The target was phosphopantetheine adenylyltransferase from the TACK group.

Target sequence: MATVILGGTFEELHGGHVKLLIEAINLGDRILIGLTSDSFARSTKRRDIIKYEKRKENLVNLLKSIRKASGKHIEIFKIDDPYGPAIELEDIDIIVVSTETYPRAKEINEIRVLKGLKPLAIYVINLVETKEGEKISSTHVRVEKYDSWGRRLS

Starting minibinder sequence: DEEREELRRLKAEYRRLTREGEMSPEAFLKYIRALLRIHFGGDYFQGEPLEADETEDEDGNHDILNLSPKKKKKQ

Predicted structure:
């Protein structure tokens, strides 16, 4: 089974966060979550944000609510940049992103290749907003796979 | 439509409490259960929430979670 990474601020949880986590849990046995620090989150959002410890507490409570998370190995990393452990750890197989965050996954793979790390398969979820304001997956999900030189295989 | 209205109400309540700095397990569960039922088919949220055994790395920037079903009470 695979090691899957995703990241975010997870400040106010919504259906998009739920979908991303569920897909990661279905894809692998080891789930790495980069959770932004307060200073980094403030720098990107340019406003006060919910404190890291509270955001982590909320994230853990969400994970506890997902039945299929039982028995999975889940690790939460505090990150101060948009890349976190995704450009440091060798043993990662898949990154899960939305269409909006897909460009970040491409940057991560460029950095990984330059550092001699294998590129990640990129699992992309297309999130659409319902009339209720929930972000949920449309029917479009795609996967991009790469060779060790960063060339697309599929 | 009545379910979708209820989801909207539950989301608003969850967001309000969260912005006020209060984590309400009841508000969270109501919102997430409704969301999962309406948009994800309900399979993901059956039963009691899992228990979490959290271990923090020495540097404090890395937490490991072991999630398991809630144990039955001892008799």
């Amino acid at each position: 089974m695979a090691t899957v990474i995703l990241g975010g601020t997870f400040e106010e949880l919504h259906g998009g966060h739920v979908k991303l986590l569920i897909e990661a849990i279905n894809l692998g046995d080891r789930i790495l979550i980069g959770l932004t620090s307060d200073s980094f989150a403030r720098s990107t959002k340019r406003r006060d944000i919910i404190k890291y410890e509270k955001r982590k507490e909320n994230l853990v409570n969400l994970l506890k609510s997902i039945r299929k998370a039982s028995g999975k190995h889940i690790e939460i990393f505090k990150i101060d940049d948009p890349y976190g452990p995704a450009i440091e750890l060798e043993d990662i197989d898949i990154i899960v992103v939305s269409t909006e965050t897909y460009p970040r996954a491409k940057e991560i793979n460029e950095i990984r290749v330059l550092k001699g790390l294998k590129p990640l398969a990129i699992y992309v979820i297309n999130l659409v907003e319902t009339k209720e304001g929930e972000k949920i997956s449309s029917t479009h999900v795609r996967v991009e796979k790469y060779d060790s030189w960063g060339r697309r295989l599929s | 439509d009545e379910e979708r209205e209820e989801l909207r109400r539950l989301k608003a309540e969850y967001r309000r409490l969260t912005r006020e700095g209060e984590m309400s397990p009841e508000a969270f569960l109501k919102y997430i259960r409704a969301l999962l039922r309406i948009h994800f088919g309900g399979d993901y949220f059956q039963g009691e929430p899992l228990e979490a055994d959290e271990t923090e790395d020495e540097d404090g920037n890395h937490d490991i979670l072991n999630l398991s079903p809630k144990k039955k009470k001892k008799q």

All complexes of target and binder were modeled, and every binding outcome is a prediction drawn from them, not a measurement.

When Leu67Trp was applied to the starting design, contact with the target was predicted to weaken greatly. Binder Leu67, on the second strand, had packed against target Leu63 and Ala69 and made a backbone hydrogen bond with Gly71. The variant could not be placed confidently, perhaps because an indole was too large for a site that held leucine.

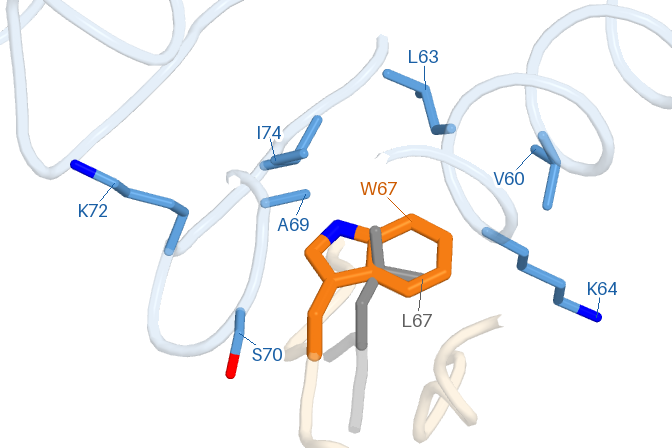
Leu67Trp near target Leu63, Ala69 and Ile74, with the old side chain in gray, the new one in orange and target residues in blue. These views use one predicted model apiece and draw its polar contacts as dashes; the description keeps to bonds found in a majority of the models.

Leu35Phe/Ile64Val/Leu67Arg was expected to disfavor complex formation strongly. Binder Leu35, on the second helix, had rested against target Gly15 and Glu134, while binder Ile64 only grazed the target strand. No reliable complex emerged. Arginine brought a charge to the nonpolar site of binder Leu67, a plausible cost that could not be separated from the other edits.

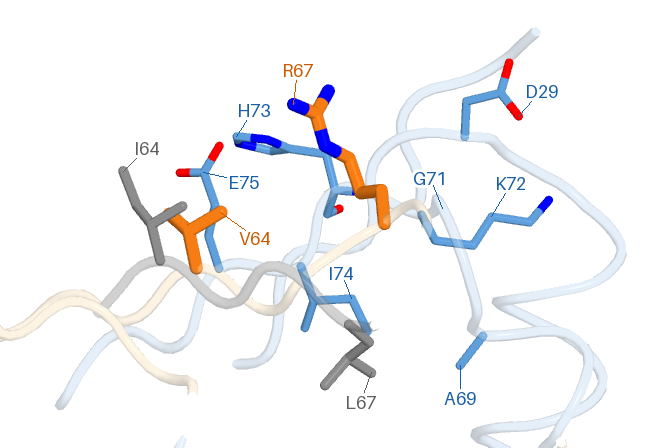
Leu67Arg and Ile64Val, with the variant laid onto the earlier pose, near target Ala69, Gly71 and His73 to Glu75.

Leu29Ser/Leu50Phe was flagged in the predictions as probably looser than the running best, still the starting design. Binder Leu29 had scarcely reached target Ser65, but binder Leu50, in a loop, had made a backbone hydrogen bond with target Lys64 and packed on Lys64, Ala69 and Ser70. The new pose was uncertain. A rigid ring may have fitted there poorly, or serine may have weakened the binder's second helix.

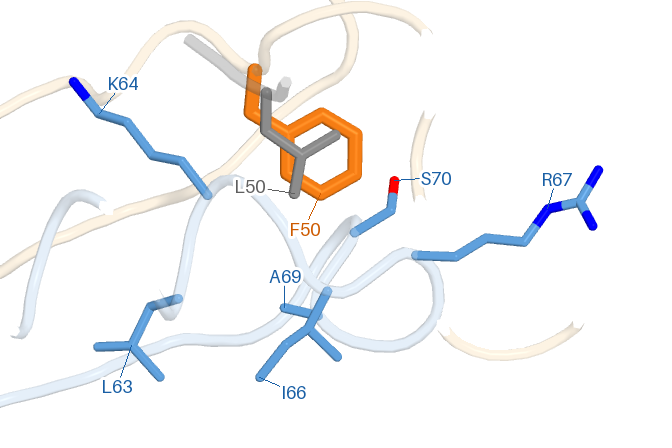
Leu50Phe near target Lys64, Ala69 and Ser70.

Asp43Glu was predicted to improve binding by a large margin, and it was carried forward. Binder Asp43, in the loop after the second helix, had hydrogen-bonded through its backbone to target Arg67, whereas the longer glutamate only brushed Arg67 and Lys68. These local contacts did not explain the gain. The binder may have settled differently, since its Tyr14 and Arg33 gained hydrogen bonds to the target's Glu11 backbone and Ser65, respectively, and its Leu36 packed on target Ile66.

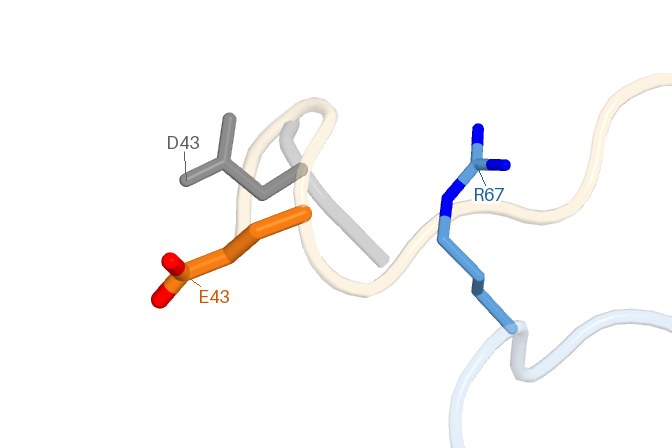
Asp43Glu near target Arg67.

With Gln46Tyr/His62Trp/Leu65Trp, contact was expected to weaken sharply against the new running best. Binder position 46 lost its hold on target Ser65 to Arg67. Binder His62 had engaged target Glu75 and Phe77, but tryptophan there packed on Lys56 and paired with the Ile76 backbone. Binder Leu65 had packed on target Val60, Ile74 and Ile76 and paired with the Ile74 backbone, whereas its replacement packed only on His73. The bulky rings appeared to have pushed the strand out of register.

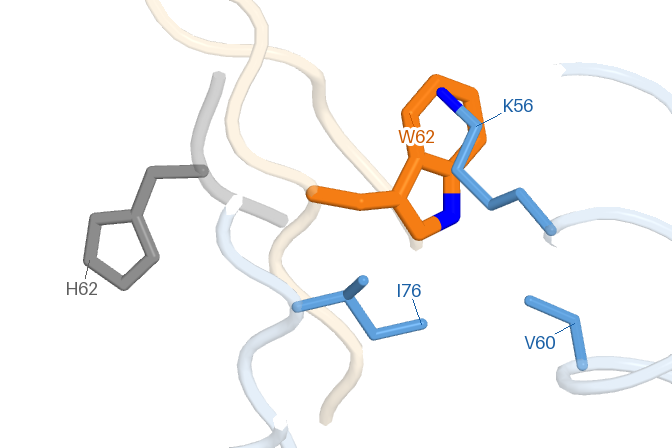
His62Trp, with the old binder laid onto the new pose, near target Lys56, Val60 and Ile76.

Tyr14Asn/Phe28Tyr/Ala52Val was predicted to make complex formation much less favorable. Binder Tyr14, on the first helix, had packed on target Glu12 and hydrogen-bonded to the backbone of Glu11 and Leu13; the shorter asparagine kept no steady contact. Tyrosine at binder position 28 added a hydrogen bond to the target Asn58 backbone, and valine at 52 added packing on target Val60. These additions may have been outweighed by the loss at position 14.

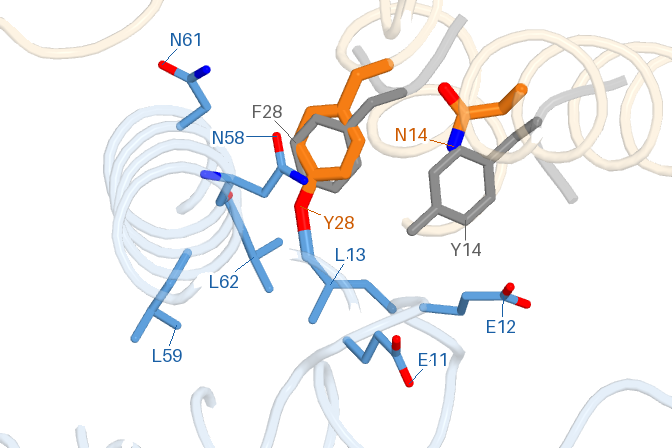
Phe28Tyr and Tyr14Asn near target Glu11 to Leu13, Asn58 and Asn61.

Tyr31Lys/Ile64Tyr was modeled as far looser than the running best. Binder Tyr31, on the second helix, had packed on target His14 and Glu134 and hydrogen-bonded to the latter, and binder Ile64 had packed on target Glu75. The variant had no dependable pose. Lysine could in principle pair with Glu134, but it lacked the ring's flat packing surface, and the strand edit may also have contributed.

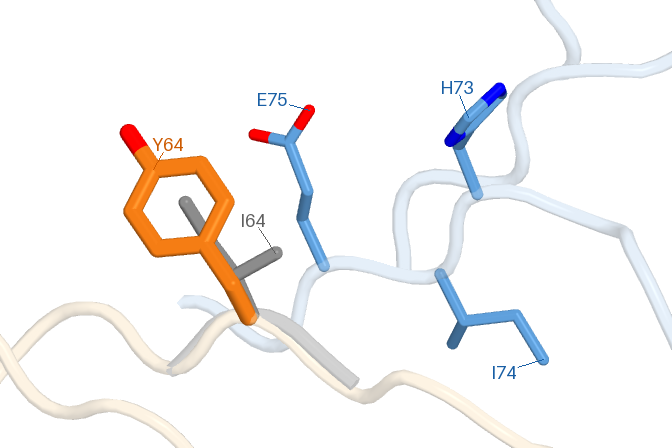
Ile64Tyr near target His73, Ile74 and Glu75.

Arg8Tyr/Leu35Ile/Pro49Ala was expected to impair binding. Binder Arg8 had formed a salt bridge with target Glu132, which the neutral tyrosine hardly reached. At binder position 35, isoleucine kept target Val18 but exchanged Glu134 for His14 and Gly15, while position 49 remained peripheral. The lost charge pair was one possible cause, and a β-branched residue within a helix was another.

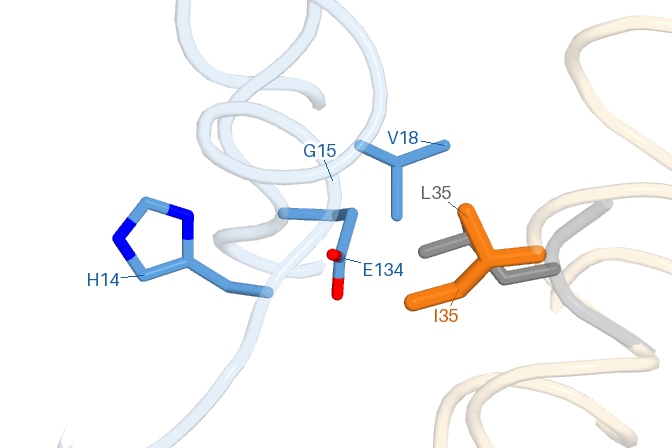
Leu35Ile near target His14, Gly15, Val18 and Glu134.

When Phe45Tyr was applied, the predicted strength of contact persisted essentially unchanged, and the edit was not kept. Both residues at this binder loop position hydrogen-bonded to target Arg67 through the backbone, which suggested that the added hydroxyl mattered little. Elsewhere, binder His39 gained packing on target Thr130, and binder Glu54 lost its salt bridge with target Lys56.

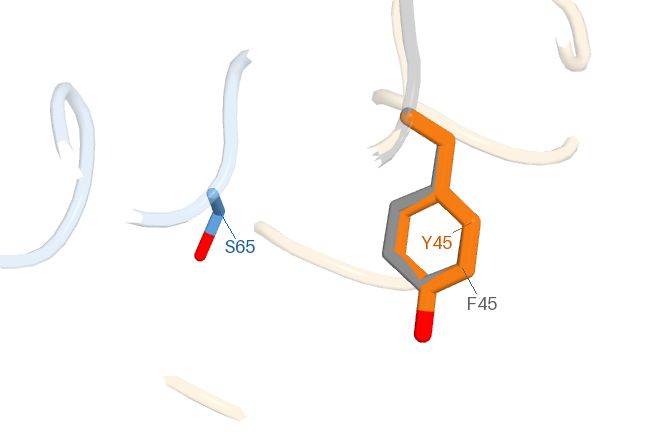
Phe45Tyr near target Ser65.

Leu29Ala/Leu65Asp was predicted to disfavor complex formation heavily. Binder Leu29 had made only marginal contact with target Asn61, but binder Leu65 had lain against target Val60, Ile74 and Ile76. The complex could not be modeled with confidence. Burying a carboxylate among aliphatic side chains is costly, which made the aspartate the likelier cause.

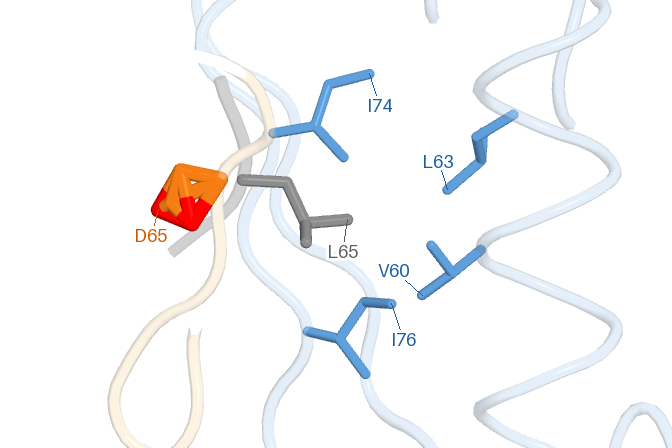
Leu65Asp near target Val60, Leu63, Ile74 and Ile76.

Lys11Tyr/Met23Leu/His39Pro was flagged in the predictions as probably much looser than the running best. Binder Lys11 had formed a salt bridge with target Glu134 and a hydrogen bond to the Gly133 backbone. Binder Met23 had packed on target Ile50 and Lys54, and binder His39 on target Ile136. No trustworthy pose remained. Removing the charge or putting proline into the second helix could each have been responsible.

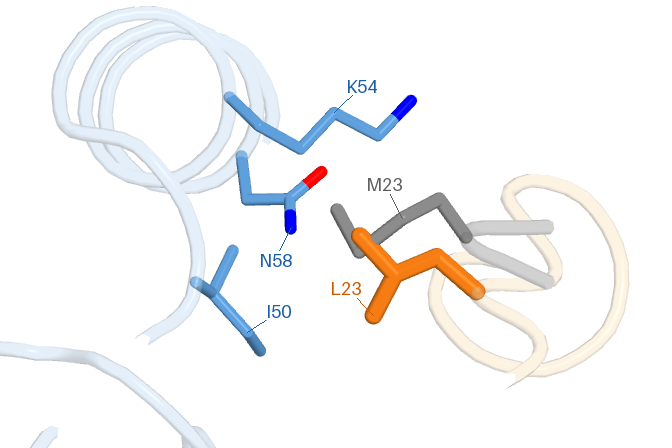
Met23Leu near target Ile50, Lys54 and Asn58.

His39Gln/Asp63Thr was predicted to improve binding, and this variant became the running best. Binder His39 had only packed on target Ile136. Glutamine, whose amide both donates and accepts hydrogen bonds, kept that packing, bonded to target Thr130 and the backbone of Lys131 and Glu134, and paired its own backbone with Ile136. At binder position 63, threonine, which suits strands, replaced a salt bridge to target Lys56 with a hydrogen bond and stayed paired with Ile76. Neither edit was tested alone.

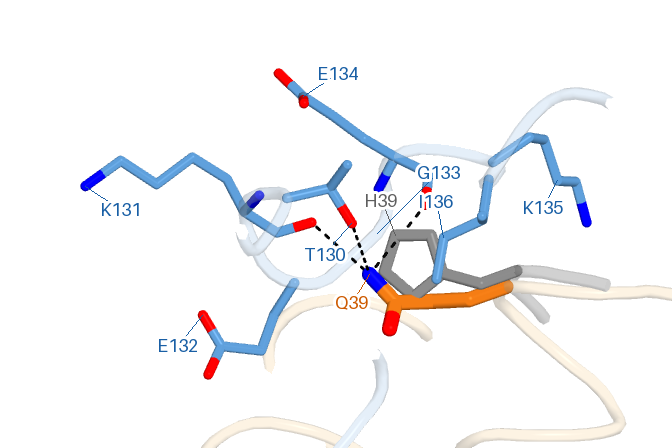
His39Gln near the target segment from Thr130 to Ile136.

With Phe40Met/Asn61Leu, contact with the target was predicted to weaken substantially. Binder Phe40, just past the second helix, had packed on target Val18, Lys19, Ile22 and Ile136. Methionine reached Gly15 but lost Lys19 and Ile136, suggesting that a flexible chain covered this patch less well than a ring. Leucine at binder position 61 preserved the backbone pairing with target Lys78 and added packing there.

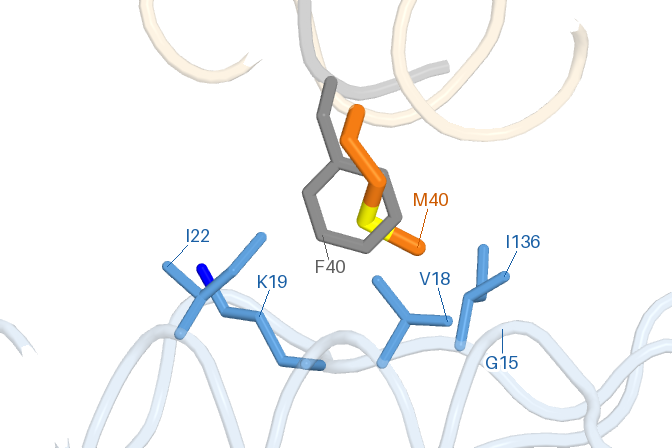
Phe40Met near target Gly15, Val18, Lys19, Ile22 and Ile136.

Met23Ala/Gln39Asp was expected to leave complex formation unaffected, and it was not adopted. Alanine at binder position 23 gave up the packing on target Ile50, and aspartate at 39 retained none of the glutamine's steady contacts. Binder Arg4 and Leu7 also lost their packing on target Glu132. The contacts did not account for the neutral result, which cautioned against crediting the previous gain to glutamine alone.

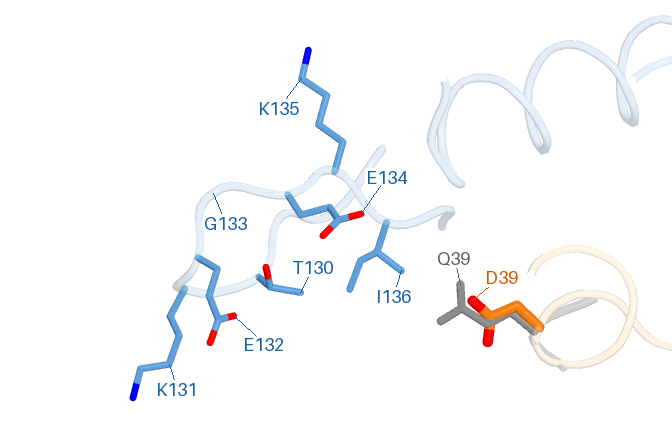
Gln39Asp near target Thr130 to Ile136.

Tyr31Leu/Glu43Lys was modeled as far looser than the running best. In that design, binder Glu43 had formed a salt bridge with target Lys68, while binder Tyr31 lightly touched target Leu13 and His14. Neither replacement held a steady contact. A lysine near the target's Arg67 and Lys68 was plausibly repelled, although the lost ring at position 31 may have mattered too.

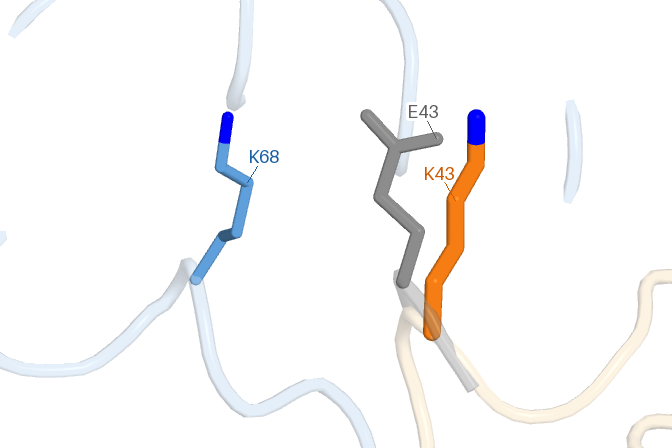
Glu43Lys near target Lys68.

Tyr14Gly/Phe40Met was predicted to impair binding severely. Glycine, a poor helix former, gave up the light contact of binder Tyr14 with target Glu11 to Leu13. Methionine at binder position 40 this time kept target Ile22 and Ile136 but lost Val18 and Lys19. It again covered only part of the phenylalanine's patch, though its own effect was not isolated.

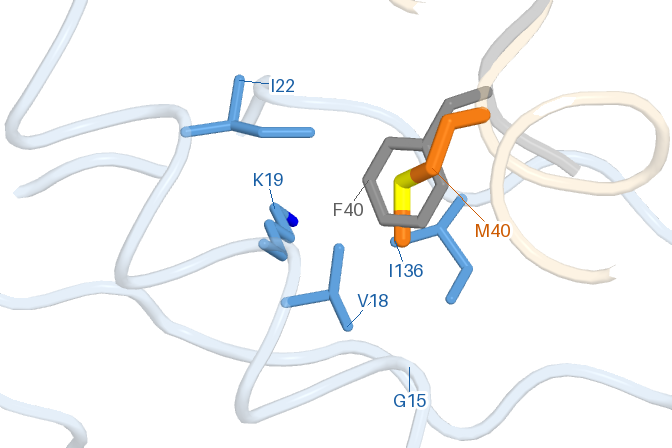
Phe40Met near target Val18, Lys19, Ile22 and Ile136.

When Met23Leu/Tyr44Leu/Phe45Tyr was applied, contact was predicted to strengthen, and all three edits were carried forward. Binder position 23 moved from target Ile50 to Lys54, with both packing and a backbone hydrogen bond. Binder Tyr44 had engaged target Ile22, Asn26, Arg67 and Lys68, whereas leucine merely skimmed Ser65 and Arg67. Binder Tyr45 now packed on those two residues and paired with the Ser65 backbone, and binder Phe28 gained target Asn61 and Leu62. Since Phe45Tyr alone had been neutral in an earlier design, the gain may have needed a rearranged loop or the leucine at 23.

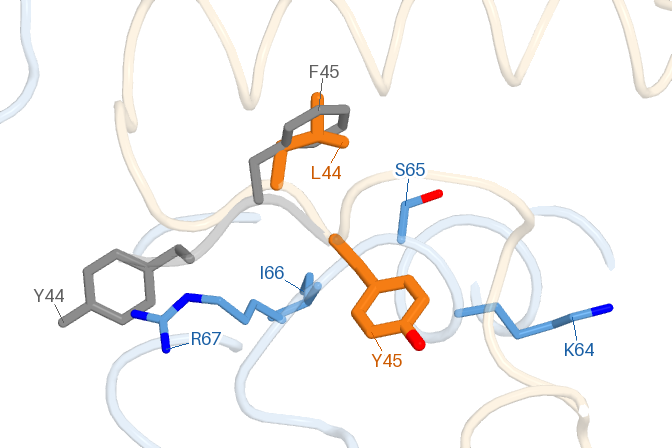
Tyr44Leu and Phe45Tyr, with the old binder laid onto the new pose, near target Lys64 to Arg67.

Leu7His was expected to disfavor complex formation. Histidine on the binder's first helix kept the leucine's packing on target Glu132 and added a hydrogen bond to the Gly133 backbone, so local contacts did not explain the decline. Farther away, binder Phe40 and Glu43 lost their packing on target Ile22, possibly reflecting a less favorable seating of the binder.

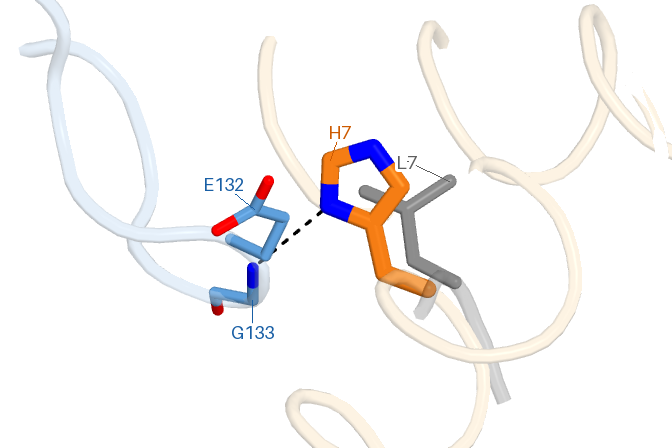
Leu7His near target Glu132 and Gly133.

Tyr14Leu/Ile32Leu/Glu43Ile was flagged in the predictions as probably much looser than the running best. Leucine at binder position 14 lost the packing on target Glu12 and the hydrogen bond to the Leu13 backbone, while position 32 still packed on target Leu62. Isoleucine at binder position 43 kept target Ile22 but lost the backbone pairing with Arg67. Either loss of polar contact could have contributed.

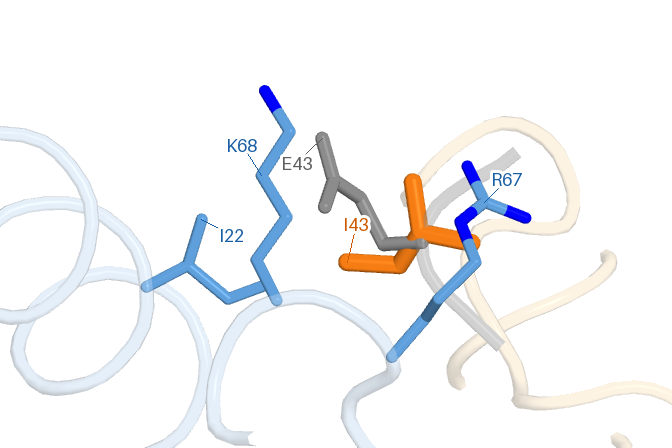
Glu43Ile near target Ile22, Arg67 and Lys68.

The best design overall carried Met23Leu/His39Gln/Asp43Glu/Tyr44Leu/Phe45Tyr/Asp63Thr. It had a confidently modeled interface and was predicted to bind far better than the starting design.

Final sequence: DEEREELRRLKAEYRRLTREGELSPEAFLKYIRALLRIQFGGELYQGEPLEADETEDEDGNHTILNLSPKKKKKQ

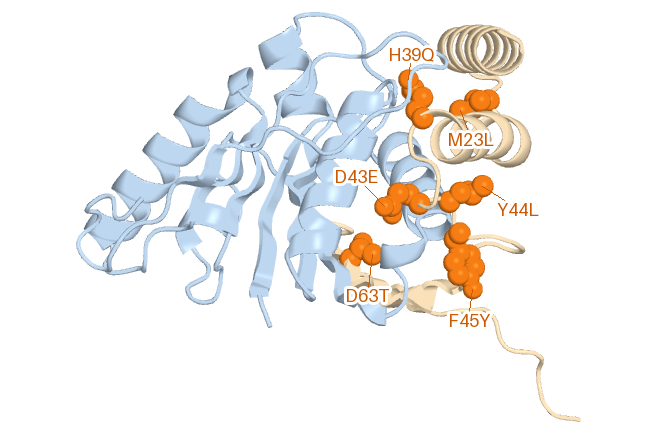
The whole final complex, with the target in pale blue, the binder in pale orange and the side chains that differ from the start as orange spheres.

The predictions favored a binder whose second strand paired with the target backbone from Gly71 to Lys78, with leucines at binder positions 65 and 67 against target Val60, Leu63 and Ile74. They favored Phe40 over the target patch of Val18, Lys19, Ile22 and Ile136, Phe28 and Ile32 against target Leu62, and Leu50 against target Lys64. Polar contacts came from binder Tyr14 and Tyr31 at the target Leu13 backbone, and from basic residues on the first helix facing target Glu12 and Glu132. Glutamate at binder position 43, near target Arg67 and Lys68, gave the only gain traced to a single edit. Gln39 and Thr63 were favored as a pair, though the glutamine's hydrogen bonds appeared dispensable.

The predictions disfavored tryptophan or charge at binder positions 65 and 67, replacement of the rings at 14, 31 and 40, lysine or isoleucine at 43, and histidine at 7. Most of these edits were tested only in combination, so the cautions were firmest for Leu67Trp and Leu7His.